How can a nanobody grip a surface that mixes opposite charges with greasy patches? On this target, acidic and basic side chains crowd together along helices, with small apolar stretches and exposed loop backbone between them. A binder must match each charge with its opposite, cover the apolar spots, and find polar partners for the rest. The target is a bacterial Rrf2 family transcriptional regulator, and the binder is a nanobody (VHH). Everything said here about structure or binding is calculated, and nothing has been measured in a laboratory.

Target sequence: MKKSYIWPKLTRETAKMLSQTAMYAIKAMGFIANYGDGKPVLSRTISAEMNIPQNFLSKIMNRLVQAGYLKSIRGTNGGFMLEHDPNQVSMREIAGLFMNLDELKRCFLGLTRCDGSCSLHKEWAPIMERFEKLLENTSIKKVKINRSTSVKNLEV

Starting nanobody, the first baseline: QVQLVESGGGSAQPGGSLRLSCAVSGSIFRLNFLGWFRQAPGKQRELVARIYSSSGSPNYADSVKGRFTISRDNGWNTVYLQSNSLKPEDSAVYYCNVLAQASDEPFPRRYWGQGTQVTVSS

Residues are numbered sequentially along each chain. The target's acidic side includes Glu93, Glu129, Glu132 and Glu136, its basic side Arg63, Arg92, Lys105 and Lys133. Leu97 and Ala67 offer apolar surface, while Tyr69 and His84 add aromatic rings. Each mutant below is compared with the current baseline, which changes only when a mutant is adopted.

## Leu99Phe with Arg110Phe

Problem: Two CDR3 residues of the binder, one apolar and one charged, both become phenylalanine. Does more aromatic surface help?

Solution: The modelled interface deteriorates sharply, and the baseline stays. There, Leu99 rests against the target's Glu93, while Arg110 contacts Tyr69, hydrogen-bonds to His84 and shares a backbone-to-backbone hydrogen bond with Ala67. The mutant has no reliably predicted pose, so its new contacts cannot be read, nor can the blame be divided between the two mutations.

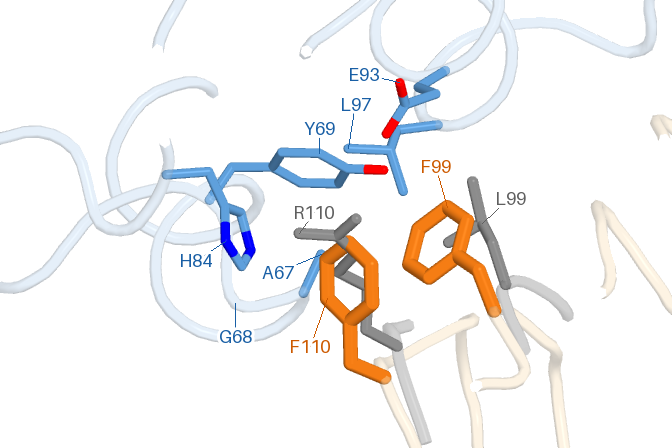
Leu99Phe and Arg110Phe near the target's Ala67, Tyr69, His84, Glu93 and Leu97, with old side chains gray, new ones orange and target residues blue. Here and below, any dashes link polar atoms that lie close in one sampled model; the text counts only contacts that most of the models share.

## Asn32Glu with Ser55Tyr

Problem: In CDR1, neutral Asn32 becomes acidic; in CDR2, small Ser55 becomes a large aromatic. What do a new charge and a new ring bring?

Solution: The modelled interface deteriorates, so the baseline is kept. Glu32 does form a salt bridge with the target's Arg92, where Asn32 made only slight contact. But Ser55 had a hydrogen bond to Glu136, and Tyr55 instead lies against Lys105 and Glu129. Perhaps losing that polar contact outweighs the added charge pair, though the two mutations are not separated.

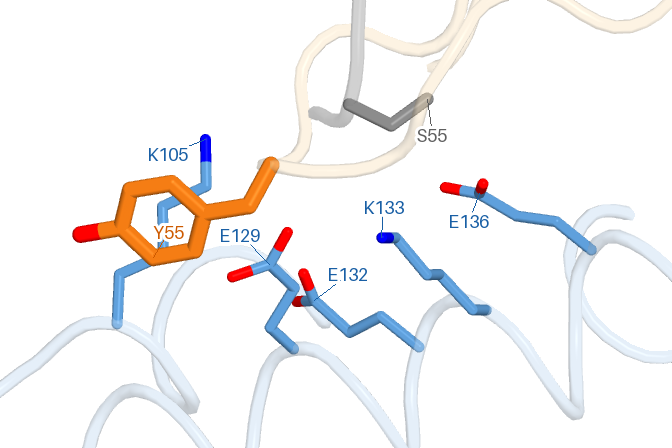
Ser55Tyr beside the target's Lys105, Glu129, Glu132, Lys133 and Glu136.

## Arg110Tyr

Problem: Arg110 in CDR3 becomes tyrosine, which is aromatic but keeps a polar hydroxyl. Is that enough?

Solution: The modelled interface deteriorates sharply, and this mutant is dropped. Tyr110 touches the target's Gly68, Tyr69 and His84 and hydrogen-bonds to Tyr69 and Glu93. Gone are Arg110's hydrogen bond to His84 and the backbone pairing with Ala67, along with the contact between the binder's Trp112 and His84. A bulky, rigid ring probably replaces a long, flexible polar chain poorly here.

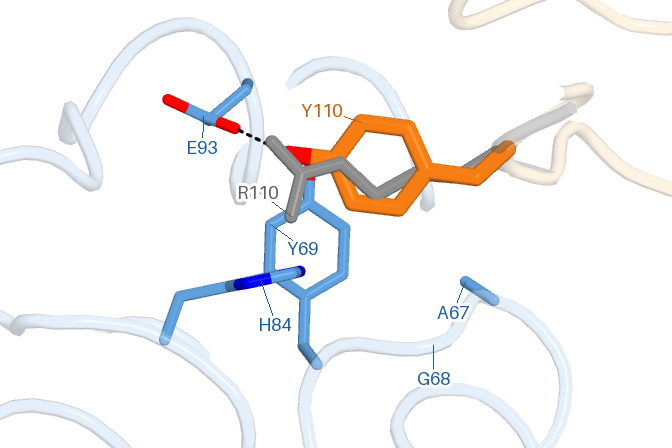
Arg110Tyr near the target's Ala67, Gly68, Tyr69, His84 and Glu93.

## Ser55His with Leu99Phe

Problem: CDR2 Ser55 becomes histidine while CDR3 Leu99 becomes phenylalanine. Can both loops take a larger ring?

Solution: Again the modelled interface deteriorates sharply; the baseline is unchanged. Ser55's hydrogen bond to the target's Glu136 and Leu99's contact with Glu93 are the interactions at stake. No dependable pose emerges for the mutant, so what replaces them is unknown. Added bulk may be a factor, but neither mutation can be singled out.

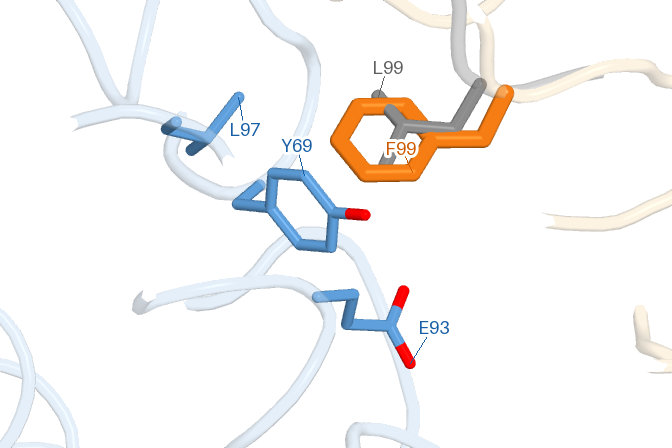
Leu99Phe near the target's Tyr69, Glu93 and Leu97.

## Ser57Arg

Problem: Ser57, in CDR2, is small and neutral. What happens when it becomes a long, positively charged arginine?

Solution: The modelled interface improves, and Ser57Arg joins the baseline. Ser57 had only marginal contact with the target's Lys133. Arg57 forms salt bridges with Glu129, Glu132 and Glu136, at the price of sitting near the like charge of Lys133. The likely reason is simple: one positive charge meets an acidic cluster.

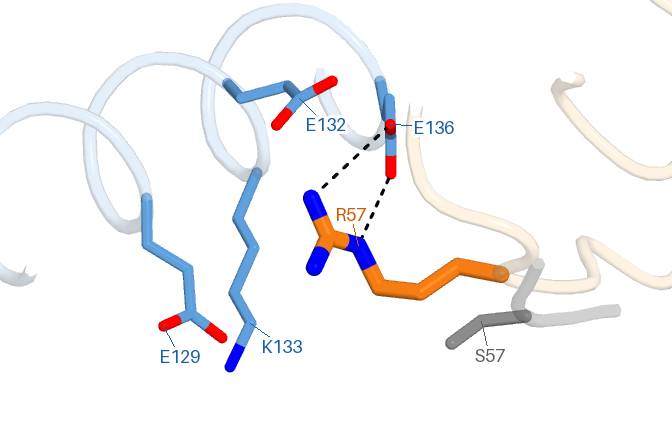
Ser57Arg among the target's Glu129, Glu132, Lys133 and Glu136.

## Tyr52Val with Ser55Ala

Problem: Two CDR2 residues lose their hydroxyl groups, Tyr52 becoming valine and Ser55 alanine. Can the loop manage with apolar side chains?

Solution: The modelled interface deteriorates sharply, leaving the baseline in place. Tyr52 had hydrogen-bonded to the target's Ser90 and lain against Arg92 and Glu136; Val52 touches only Glu93. Ala55 loses the hydrogen bond to Glu136. The pose shifts too, and the binder's Leu47 and Ser54 lose hydrogen bonds, while Leu99 and Phe107 gain apolar contacts. Lost polar contacts are a plausible cause, shared between the two mutations.

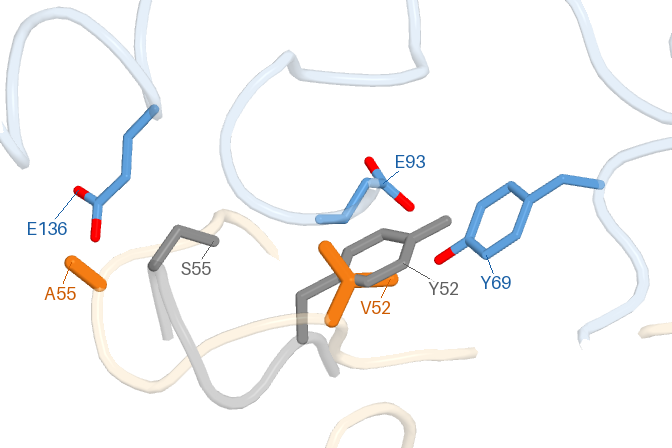
Tyr52Val and Ser55Ala near the target's Tyr69, Glu93 and Glu136, with the old binder laid onto the new pose.

## Phe107Ser with Arg110Gln

Problem: In CDR3, aromatic Phe107 becomes small, polar serine, and Arg110 becomes glutamine, which is polar but uncharged. Are the ring and the charge needed?

Solution: The modelled interface holds steady, so the baseline is not replaced. Ser107 all but loses Phe107's contact with the target's Arg63. Gln110 keeps the backbone pairing with Ala67 and the hydrogen bond to His84, and its side chain adds hydrogen bonds to the backbone of Ala67 and Gly68. Polar reach, more than charge, may be what position 110 needs.

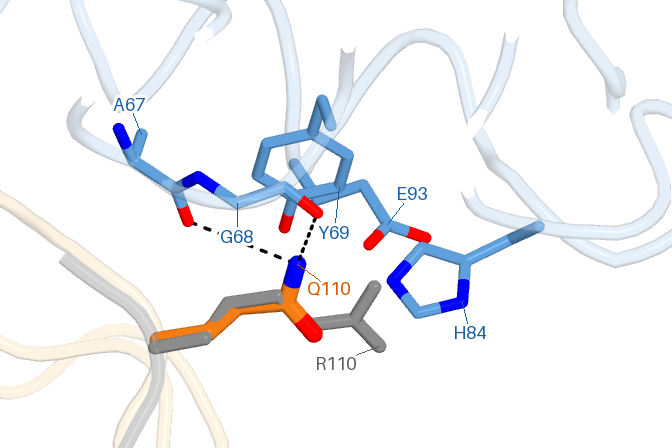
Arg110Gln near the target's Ala67, Gly68, Tyr69, His84 and Glu93.

## Pro108Ala

Problem: Pro108 in CDR3 is trimmed to alanine. Does the smaller side chain cost anything?

Solution: The modelled interface is essentially unchanged, and the baseline stays. Pro108 rests on the target's Leu97, whereas Ala108 only grazes Leu97 and Ala67. Meanwhile the binder's Leu99 gains contact with Tyr69, which may compensate.

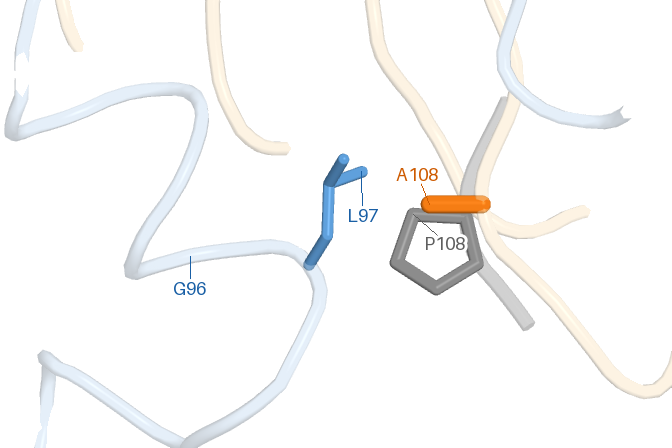
Pro108Ala near the target's Gly96 and Leu97.

## Phe33Glu with Leu99His

Problem: Phe33 in CDR1 becomes acidic, and Leu99 in CDR3 becomes histidine. How does the site receive two more polar side chains?

Solution: The modelled interface deteriorates sharply, and the baseline is retained. Phe33 and Leu99 both lie against the target's Glu93, and Leu99 also meets Leu97. The mutant's pose is too uncertain to show new contacts. A glutamate facing Glu93 would probably suffer charge repulsion, but Leu99His may contribute as well.

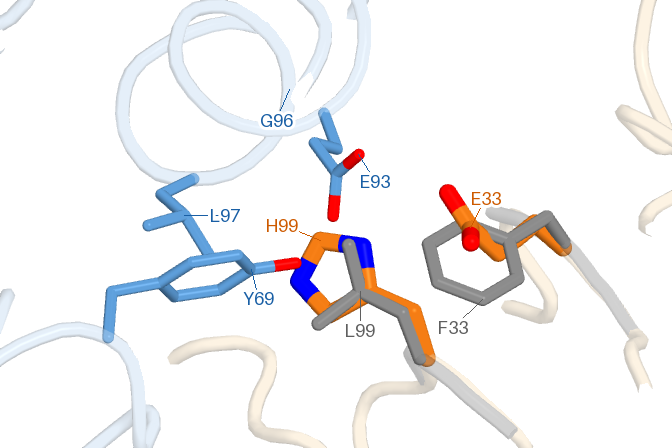
Phe33Glu and Leu99His near the target's Tyr69, Glu93, Gly96 and Leu97, with the mutant laid onto the earlier pose.

## Arg110Val

Problem: Arg110 becomes valine, short and wholly apolar. Can it serve beside Tyr69?

Solution: The modelled interface deteriorates sharply, and the baseline keeps its arginine. Val110 still touches the target's Tyr69, but the hydrogen bond to His84 and the backbone pairing with Ala67 disappear. Valine's side chain cannot hydrogen-bond, which likely explains part of the loss.

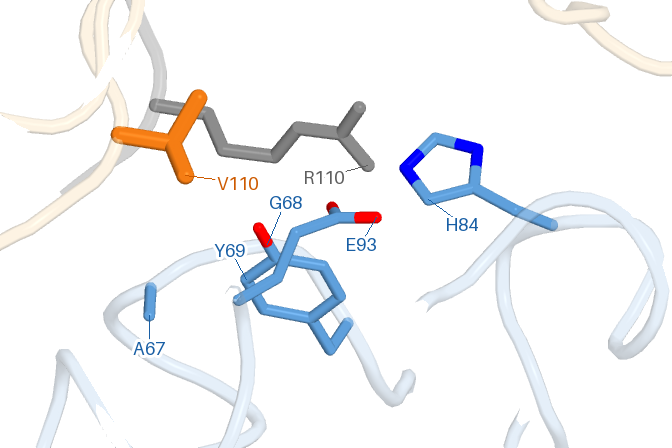
Arg110Val near the target's Ala67, Gly68, Tyr69, His84 and Glu93.

## Tyr52Leu with Leu99Val

Problem: Tyr52 in CDR2 becomes leucine, and Leu99 in CDR3 shrinks to valine. Will aliphatic side chains do?

Solution: The modelled interface deteriorates sharply; nothing is carried forward. Tyr52 supplies a hydrogen bond to the target's Ser90 and contacts with Arg92 and Glu136, while Leu99 touches Glu93 and Leu97. No trustworthy pose is predicted for the mutant. Leucine cannot replace tyrosine's hydrogen bond, though the share due to Leu99Val is unknown.

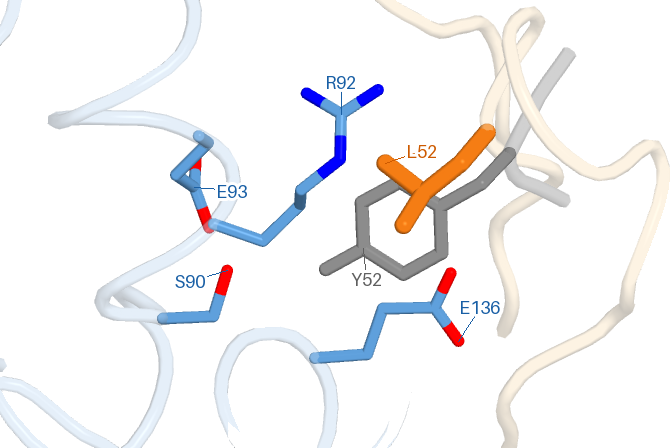
Tyr52Leu near the target's Ser90, Arg92, Glu93 and Glu136.

## Arg50Leu

Problem: Arg50 in CDR2 loses its charge and becomes leucine. How much rests on that one side chain?

Solution: The modelled interface deteriorates sharply, so Arg50 remains in the baseline. Its side chain makes a salt bridge with the target's Glu93 and a hydrogen bond to the backbone of Gln88. Leucine can do neither, and no firm pose is predicted for the mutant. As the only mutation, it carries the whole predicted loss.

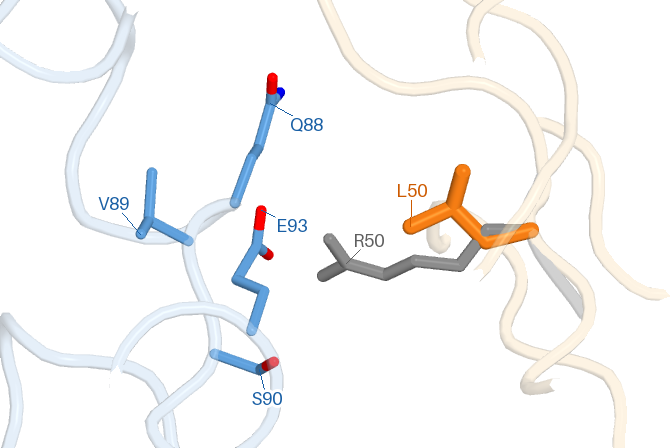
Arg50Leu near the target's Gln88, Val89, Ser90 and Glu93, with the mutant laid onto the earlier pose.

## Arg50Asn with Ser54Gln

Problem: Two CDR2 residues change: Arg50 to neutral asparagine, and Ser54 to longer glutamine. Can polarity stand in for charge?

Solution: The modelled interface deteriorates sharply, and the baseline stands. Arg50 pairs with the target's Glu93, and Ser54 hydrogen-bonds to Arg92 and Glu132 and, through its backbone, to Lys105. The mutant's pose is unreliable. Asparagine cannot form Arg50's salt bridge, a likely handicap, but Ser54Gln may also do harm.

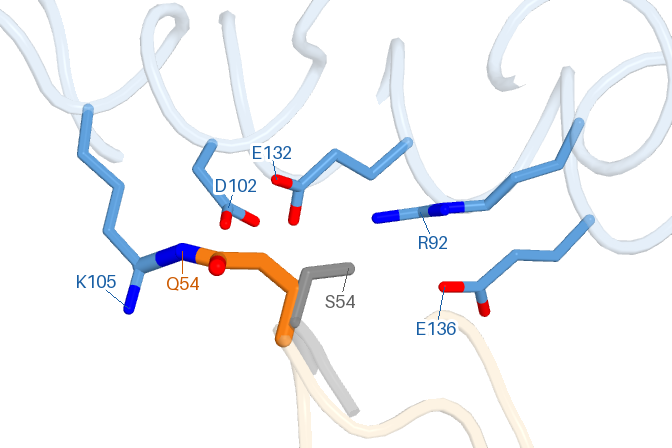
Ser54Gln near the target's Arg92, Asp102, Lys105, Glu132 and Glu136.

## Leu99Tyr with Phe107Glu

Problem: In CDR3, Leu99 becomes tyrosine and Phe107 becomes glutamate. Does a ring plus a negative charge suit the site?

Solution: The modelled interface deteriorates, and the mutant is set aside. Glu107 gains a salt bridge with the target's Arg63, which Phe107 merely lay against. Tyr99, however, leaves Glu93 and Leu97 for Gln66 and Ala67, and the whole pose differs. One good charge pair does not offset the rest, and the two effects cannot be separated.

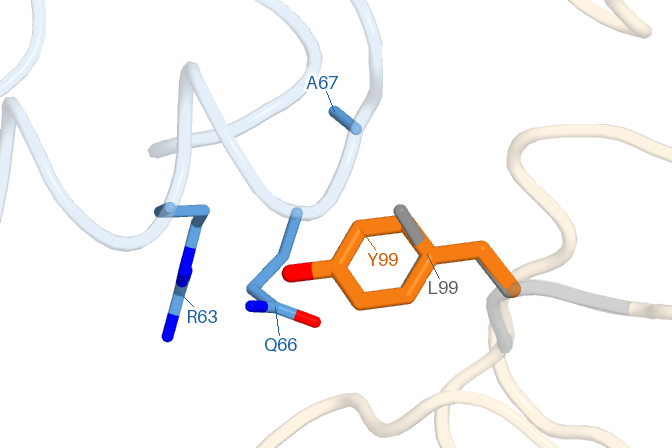
Leu99Tyr near the target's Arg63, Gln66 and Ala67, with the old binder laid onto the new pose.

## Asn32Thr with Pro108Ala

Problem: Asn32 in CDR1 becomes threonine, alongside Pro108Ala in CDR3. What does the pair do together?

Solution: The modelled interface improves, and both mutations enter the baseline. Oddly, Thr32 loses Asn32's hydrogen bond to the target's Arg92, and Ala108 only skims Leu97 and Ala67. Leu99 gains Tyr69 but gives up Leu97, and Arg57 is no longer listed close to Lys133's like charge. Pro108Ala alone had made no real difference, so Asn32Thr, or the combination, matters; the contacts do not clearly say why.

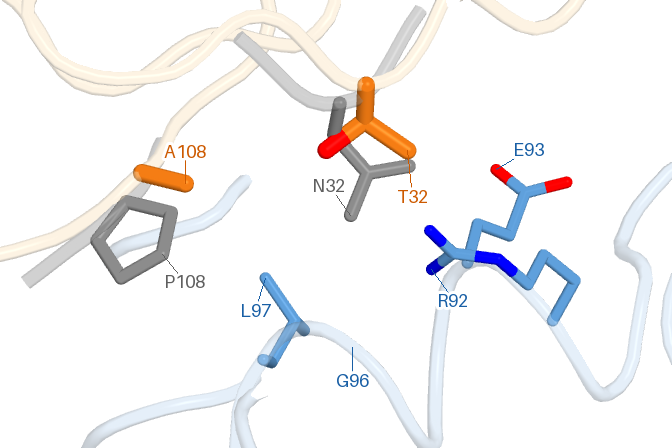
Asn32Thr and Pro108Ala near the target's Arg92, Glu93, Gly96 and Leu97.

## Thr32Asn with Arg110Val

Problem: Position 32 returns to asparagine, and Arg110 becomes valine on the new baseline. Does valine fare differently here?

Solution: The modelled interface deteriorates, and the baseline keeps Thr32 and Arg110. Asn32 makes only light contact with the target's Arg92 and Gly96. Val110 retains both the backbone pairing with Ala67 and the contact with Tyr69, and Leu99 regains Leu97. These contacts do not explain the loss, which either mutation could cause.

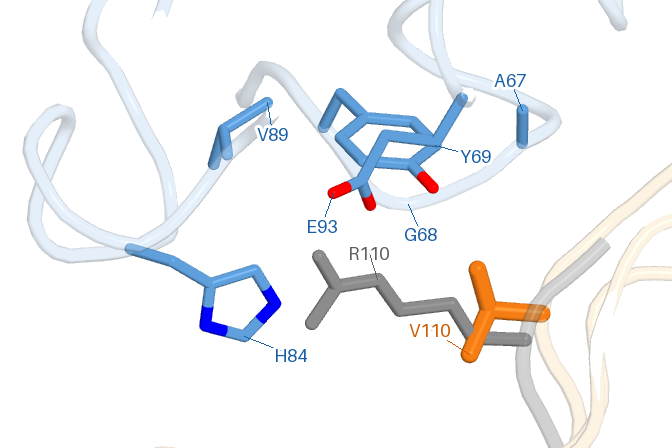
Arg110Val near the target's Ala67, Gly68, Tyr69, His84, Val89 and Glu93.

## Leu99Gln

Problem: Leu99 in CDR3 becomes glutamine, exchanging an apolar side chain for a polar one. Is the trade worthwhile?

Solution: The modelled interface deteriorates, and Leu99 stays in the baseline. Yet Gln99 keeps contact with the target's Tyr69 and Glu93, reaches Leu97, and adds hydrogen bonds to Tyr69 and the backbone of Glu93. Arg57 again sits near Lys133, a small possible cost. On the whole, the contacts leave this result unexplained.

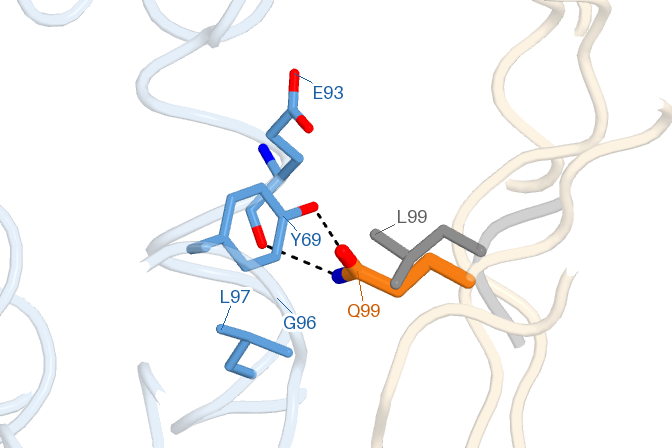
Leu99Gln near the target's Tyr69, Glu93, Gly96 and Leu97.

## Leu99Gln with Arg109Thr

Problem: Leu99Gln appears again, now with neighbouring Arg109 becoming the smaller, neutral threonine. Does the companion alter the picture?

Solution: The modelled interface improves, and both mutations are adopted. Gln99 hydrogen-bonds to the target's Tyr69 and the backbone of Glu93 and touches Leu97. Thr109 largely gives up Arg109's contact with Ala67, and Arg110 loses its backbone pairing there. Elsewhere, Phe37 meets His84, Gln44 hydrogen-bonds to the backbone of Glu83, and Ala108 settles on Leu97. Since Leu99Gln alone is worse, Arg109Thr makes the difference in this setting, perhaps because a smaller side chain lets CDR3 adjust.

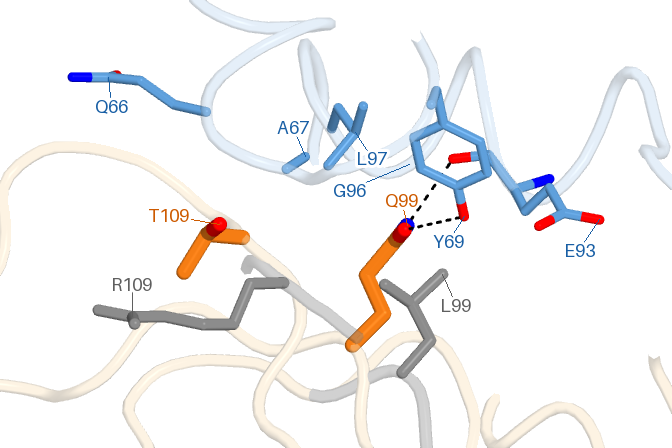
Leu99Gln and Arg109Thr near the target's Gln66, Ala67, Tyr69, Glu93, Gly96 and Leu97.

## What this target wants from a binder

The overall best design carries Asn32Thr, Ser57Arg, Leu99Gln, Pro108Ala and Arg109Thr, and its modelled interface is greatly improved over the start.

Best design: QVQLVESGGGSAQPGGSLRLSCAVSGSIFRLTFLGWFRQAPGKQRELVARIYSSSGRPNYADSVKGRFTISRDNGWNTVYLQSNSLKPEDSAVYYCNVQAQASDEPFATRYWGQGTQVTVSS

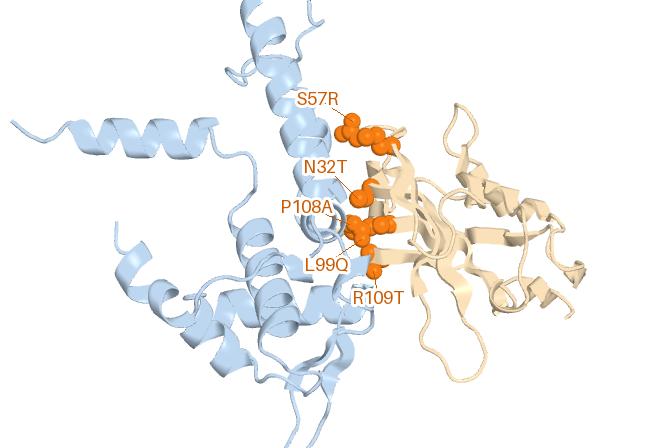
The whole final complex, with the target pale blue, the binder pale orange, and side chains that differ from the start shown as orange spheres.

The predictions favor positive charge in CDR2. Arg50 answers the target's Glu93, and removing it alone is very costly. Arg57 answers Glu129 and Glu136, and adding it alone helps. Tyr52 and a small Ser55 also look worth keeping: every replacement tried is worse, though always alongside another mutation.

In CDR3, position 110 favors a long, polar, flexible side chain that can reach His84 and the backbone around Ala67. Arginine serves, and glutamine is tolerated in a pair; tyrosine and valine each fail alone, and phenylalanine fails in a pair. Position 99 depends on its surroundings: glutamine helps only with Arg109Thr, while phenylalanine, histidine, valine and tyrosine all appear in worse pairs. Position 108 accepts alanine, and 107 tolerates serine in a neutral pair.

In CDR1, Phe33 lies against Glu93, where an acidic replacement is best avoided, although the evidence comes from a double mutant. Threonine at 32 belongs to a favorable pair, but its own effect is untested. The broader caution is that a new salt bridge or hydrogen bond does not guarantee a better predicted interface: several mutants gain one and still fall behind.